# Reshaping a minibinder against a SET domain protein

The target was a SET domain-containing protein from Palleronia.

Target sequence: MLLVKHFVSTSSIHNLGLFIGEAVIKDCPIWRFEPEYDVEIPETILDEFDDTLRHLVLDCAEYFSDRRIYRLGNDADIFMNHSETPNLIDLGDVMIAARDIAVGEELTCDYRKVHVANYRPPGERVLEIPPP

Starting binder: VSAEKFRELLRQPLTPDERRSLLSLFVLAREGASRELFRVAARVYEERGVSLDDVIAYIEEEMGIKVPPDDR

In silico complex, binder last:
Amino acid sequence: MLLVKHFVSTSSIHNLGLFIGEAVIKDCPIWRFEPEYDVEIPETILDEFDDTLRHLVLDCAEYFSDRRIYRLGNDADIFMNHSETPNLIDLGDVMIAARDIAVGEELTCDYRKVHVANYRPPGERVLEIPPP
Amino acid sequence: VSAEKFRELLRQPLTPDERRSLLSLFVLAREGASRELFRVAARVYEERGVSLDDVIAYIEEEMGIKVPPDDR
């Protein structure tokens, strides 16, 4: 769940992006996993879904192999783009500001430091970790 | 120009990109996004003969919202 004012707009990075709607200081929580808001789907119940929903989960959700679950994005956080110099740090169940962030900046993370199995953001950039 | 045209597409097998775009459309609707953002997300459906207007008609009906027209 996004914890700050935000908006979606066209991105100079890729397709659509997530933008912050208020200024925040370094270490401010920006996103947190909330079990009552965010969707976790056990792998074992996917066969009970209709074909459309099952394929949506398989194509769009992030897979956590250690827990055998899918996390399906249902909020504007699905538009967050990758950056080599991100302004967010993923701590697992929370993302924090890596620095002070001004209103209107695009929120970005390093996809190499998030769970990306079977997950593809809208607009289809397959994340490939570039060589050093 | 109708929601039914997009509904018929959604009853057929979709590509992964088409499924990802469907998720994007629902999120954009909840965010109160402009028509231009829907255009970006719906581009993938043009090759299937489904226009932006067909997609928006579907979203407006399914979610009970009104997408503002372009600010030309």

All structures and binding effects here are computed estimates that would need confirming at the bench.

## The binder's second helix

The first mutant, S24A with L28N, probably impaired binding severely. Binder S24 had touched target F79, while L28 had nestled against target V8, L16 and F79. The mutant had no reliable pose, plausibly because polar asparagine suited that greasy patch poorly.

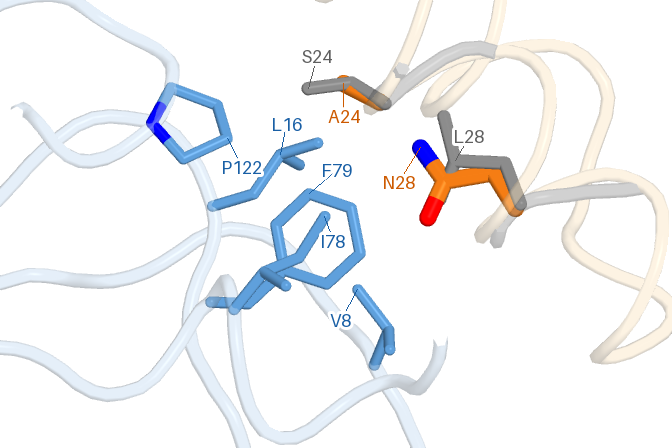
L28N and S24A, overlaid on the earlier pose near target V8, L16 and F79, with old side chains gray, new ones orange and target residues blue. Only one of the repeated predictions is pictured each time, with dashes for its possible hydrogen bonds; the text follows the consensus of the predictions, so the two can differ.

Next came L10F with R19K, and predicted affinity worsened. Binder L10 had only grazed target T52, but R19 had rested on target H55 and L56 and formed a salt bridge with D59. Lysine preserved the charge, yet no dependable pose emerged, and either replacement could have been responsible.

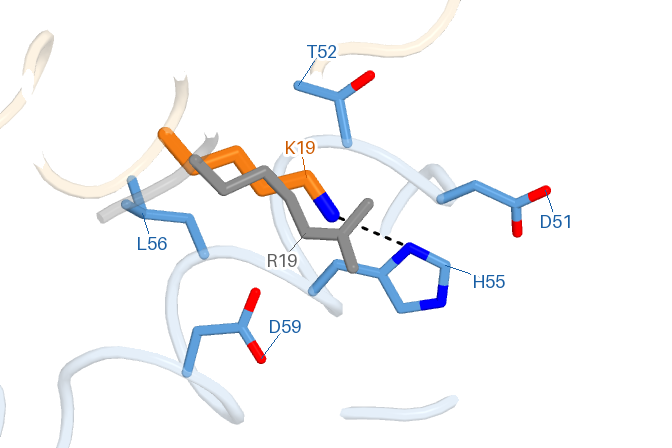
R19K beside target H55, L56 and D59.

Bearing D17L and L23V, the binder was predicted to bind far less strongly. Its D17 had made no steady contact, whereas L23 had reached target C60 and I78. The mutant's placement was uncertain, but shorter, branched valine may have fallen short of those residues.

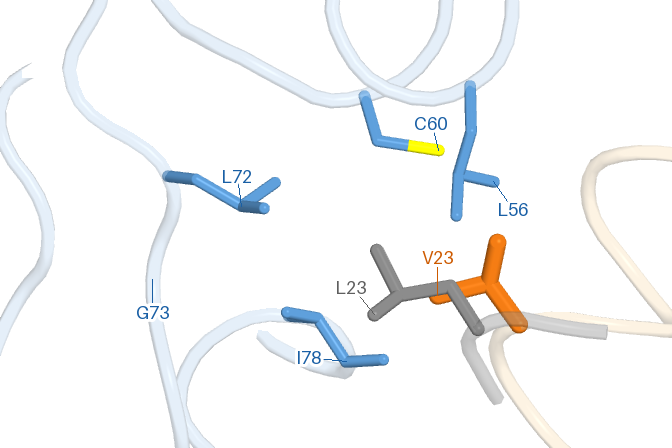
L23V near target C60 and I78.

Judged against the parent sequence, still the starting binder, R19K with L28R greatly diminished predicted binding. No credible pose was found. Arginine at binder position 28 would have brought a charge to the nonpolar patch of target V8, L16 and F79, a likely cost, though R19K clouded the blame.

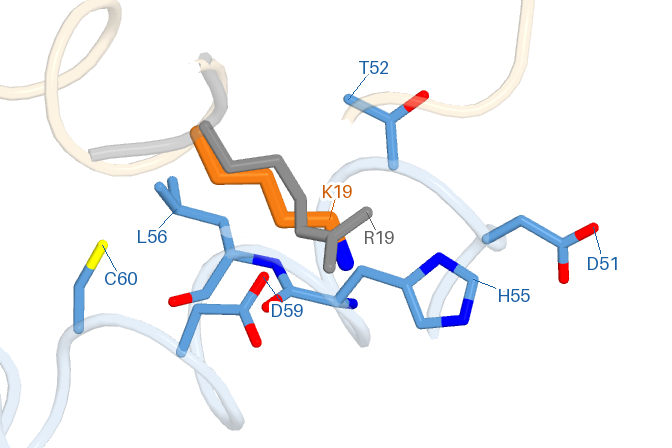
R19K, overlaid on the earlier pose near target H55, L56 and D59.

Relative to the parent sequence, S24L with V27I made the modelled interaction much weaker. Binder S24 and V27 had both touched target F79, with V27 also meeting D75 and I78. Enlarging both may have crowded this spot, although the pose was too uncertain to tell.

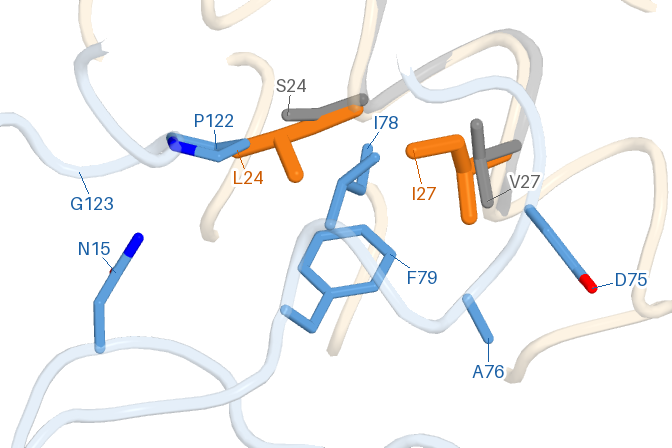
V27I and S24L, overlaid on the earlier pose around target D75, I78 and F79.

My read on L23Q with R30K was a probable gain in affinity. Binder Q23 kept leucine's contacts with target C60 and I78 and added a hydrogen bond to the backbone of G73. K30, like the arginine before it, bonded to the backbone of target N74. Glutamine's polar tip offered a plausible explanation, though neither replacement was tested alone. This mutant became the parent sequence.

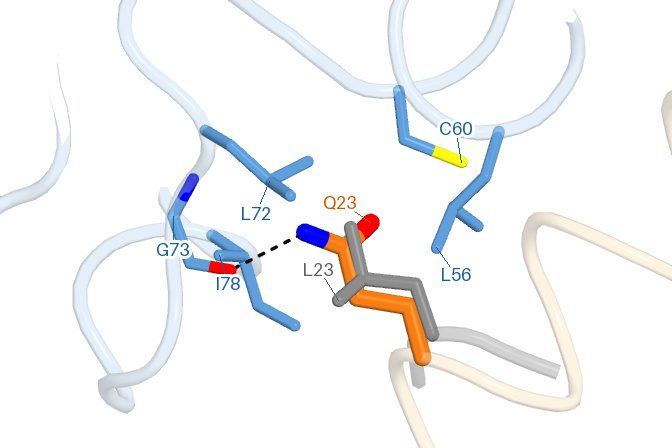
L23Q among target C60, G73 and I78.

## The second helix and its neighbor

V27I with L37D probably impaired binding. Binder I27 kept valine's contacts with target N74, D75, I78 and F79, and K30 gained a hydrogen bond to N74. On the third helix, L37 had touched target V8 and S9, while D37 met V8 and L16. Putting a charge against those nonpolar side chains may have been costly.

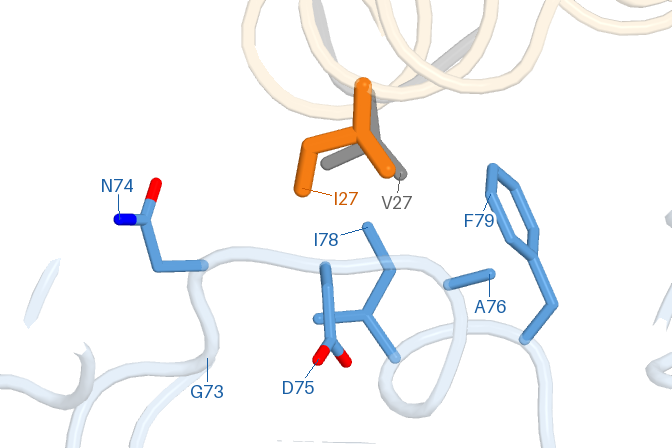
V27I beside target N74, D75, I78 and F79.

With R19Y and L28R, predicted affinity fell sharply, and the mutant could not be placed reliably. Tyrosine could not reproduce binder R19's salt bridge to target D59, and arginine again displaced the leucine facing target V8, L16 and F79.

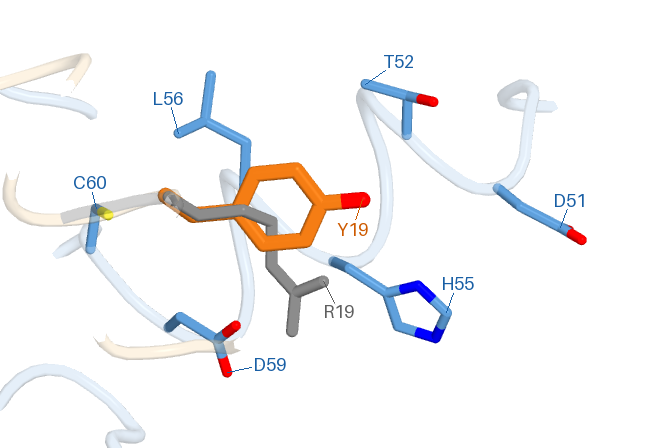
R19Y, overlaid on the earlier pose near target H55, L56 and D59.

Carrying V27P and L28F, the binder was expected to bind far less strongly. Both original residues had leaned on target F79, and the mutant had no convincing pose. Proline may have disrupted the helix, or phenylalanine may have been too bulky for leucine's place.

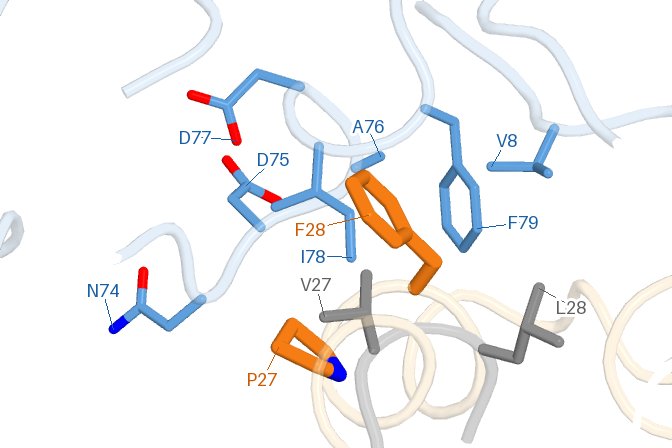
L28F and V27P, overlaid on the earlier pose near target V8, I78 and F79.

## Around target H55, L56 and D59

Against the parent sequence, P16L with R19Y greatly diminished computed binding. Binder P16 had brushed target D59, but leucine found no steady partner. Y19 lay against target T52, H55 and L56 and hydrogen-bonded to H55, giving up arginine's salt bridge to D59. Binder Q23 also lost touch with target C60, suggesting that the helix had shifted.

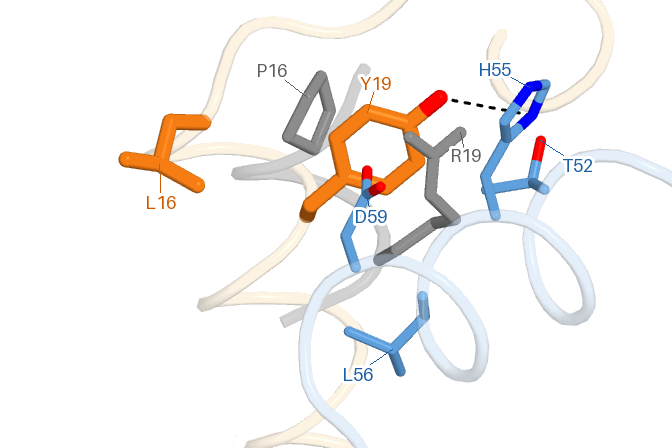
R19Y and P16L near target T52, H55, L56 and D59.

R19M with K30F made the predicted interaction weaker. Binder M19 still touched target H55, L56 and D59 but lacked the salt bridge, and F30 only skimmed target N74, where lysine had bonded to the backbone. New hydrogen bonds from binder L10 to target T52, and from binder R20 to target I78, apparently did not compensate.

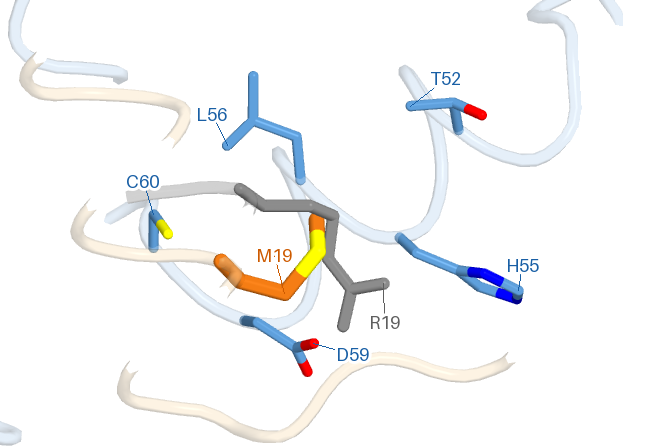
R19M alongside target H55, L56 and D59.

I read P16K with R19Y as a probable gain in affinity. Binder K16 settled against target D59, which proline had hardly touched. Y19 covered target H55, L56 and D59 without a salt bridge, and binder L10 gained a backbone hydrogen bond to target T52.

This mutant differed from the P16L/R19Y mutant only at position 16, so lysine clearly outperformed leucine there in the predictions. Its charge may have satisfied the acidic surroundings once R19 was gone. Both replacements were carried into the new parent sequence.

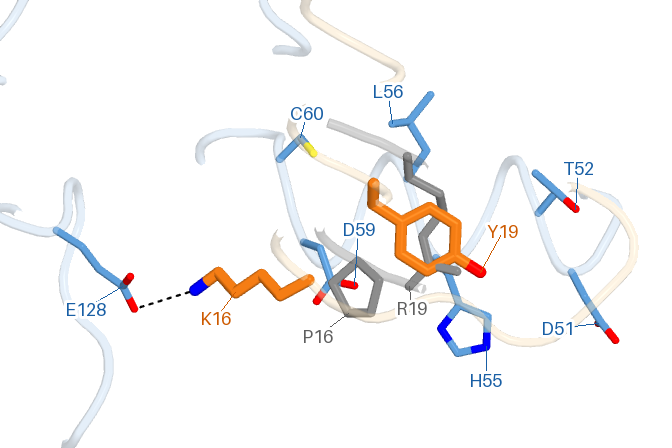
R19Y and P16K near target H55, L56, D59 and E128.

## Away from the contact surface

F26Y with D54E probably made no difference to binding. Neither binder position touched the target steadily before or after, and both replacements were chemically mild. The parent sequence stayed as it was.

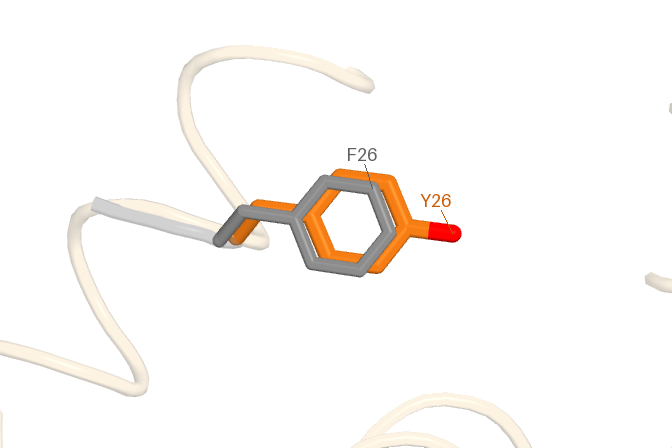
F26Y, with no target residue near enough to draw.

For V44P with D54E, predicted affinity worsened greatly. Neither position made steady contact, old or new, yet binder L10 lost its hydrogen bond to target T52 and Y19 slipped off target D59. Since D54E had just appeared harmless, the likelier cause was proline distorting the binder's third helix.

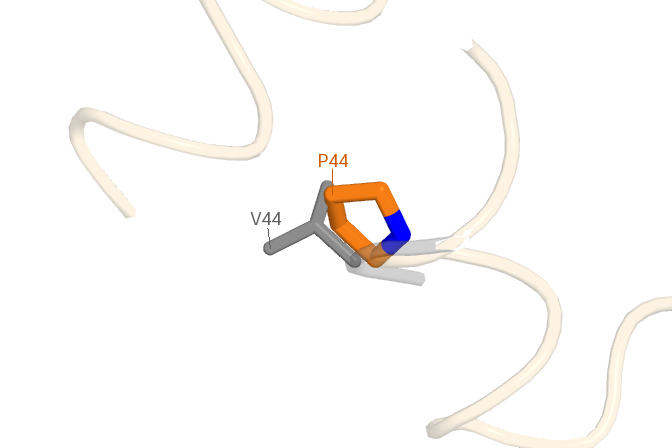
V44P, with no target residue close enough to show.

## Along the second helix

Bearing Y19N and S24D, the binder was predicted to bind with about the same strength and was not carried forward. Its N19 lost tyrosine's contact with target H55, kept L56 and D59, and added a hydrogen bond to D59, perhaps an even trade. Binder D24 touched target F79 as serine had.

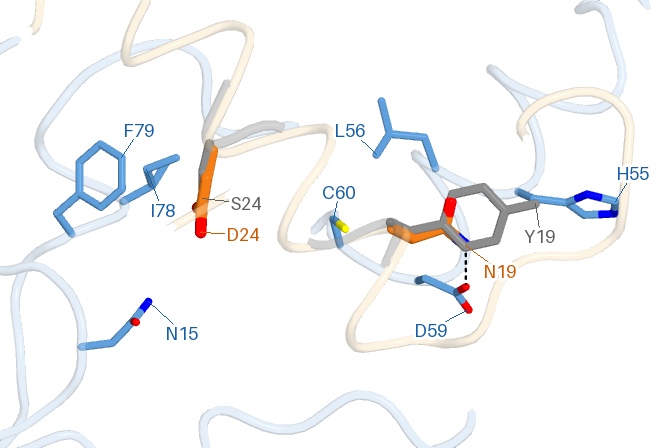
Y19N and S24D near target L56, D59 and F79.

Judged against the parent sequence, V27Q with L37M sharply reduced expected binding and left no trustworthy pose. Binder V27 had fitted among target N74, D75, I78 and F79, and L37 against target V8, S9 and L16. Longer, polar glutamine seemed the harsher replacement, but the two effects could not be separated.

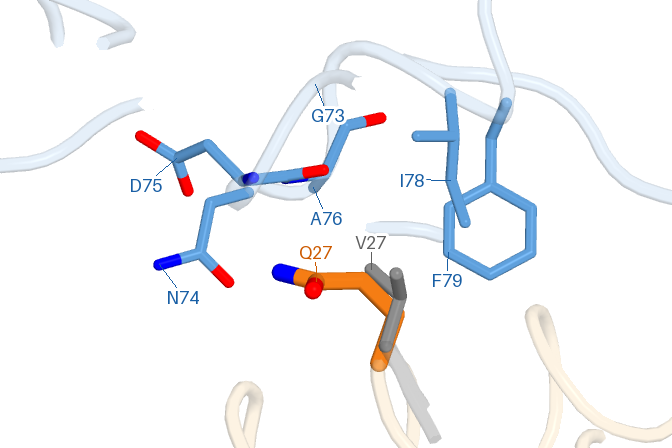
V27Q among target N74, D75, I78 and F79.

Relative to the parent sequence, V1G with E31I made the modelled interaction stronger, and both were kept. Binder position 1 had no steady contact either way. E31 had hydrogen-bonded to target H6 and touched A76, but sat near the like charge of D75. I31 instead leaned on target V8. Shedding repulsion and adding nonpolar contact may have outweighed the lost bond, though V1G could have contributed.

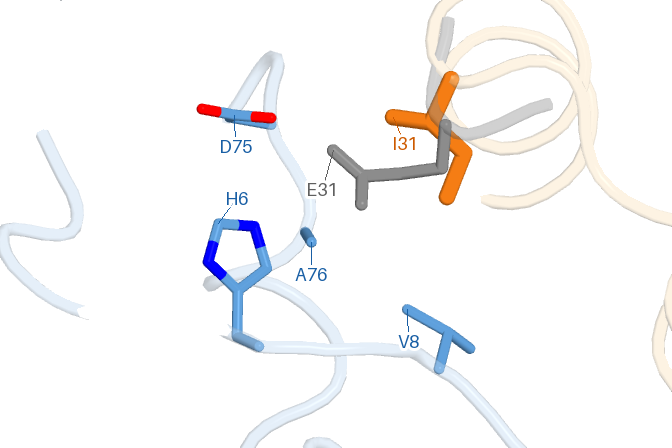
E31I near target H6, V8, D75 and A76.

## What this target wants

That mutant was the best overall, with a confidently modelled interface and far better predicted binding than the starting binder. It carried V1G, P16K, R19Y, L23Q, R30K and E31I.

Final binder: GSAEKFRELLRQPLTKDEYRSLQSLFVLAKIGASRELFRVAARVYEERGVSLDDVIAYIEEEMGIKVPPDDR

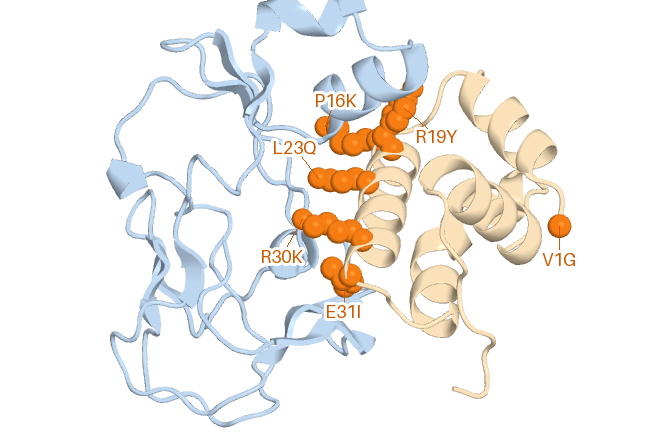
The final complex, with the target pale blue, the binder pale orange and side chains changed from the start as orange spheres.

The predictions favored a nonpolar core: binder V27 against target I78 and F79, L28 against L16 and F79, and I31, L37 and V40 over the patch formed by target V8 and L16. Every mutant altering position 27, 28 or 37 fared worse, although each carried another replacement too.

Around that core, they favored side chains that could hydrogen-bond to the target's backbone: binder Q23 to G73, K30 to N74, and R20 to I78. Lysine suited binder position 16, forming a salt bridge with target E128 in the final model despite the nearby positive R125. With that lysine present, position 19 accepted tyrosine against target H55, L56 and D59, or asparagine when paired with D24. Small, polar residues were tolerated at binder position 24, beside target F79.

The predictions argued against charged or polar side chains in the nonpolar core, leucine at binder position 16 alongside Y19, and probably an acid at position 31 near target D75. They also disfavored introducing proline within the helices, even away from the interface.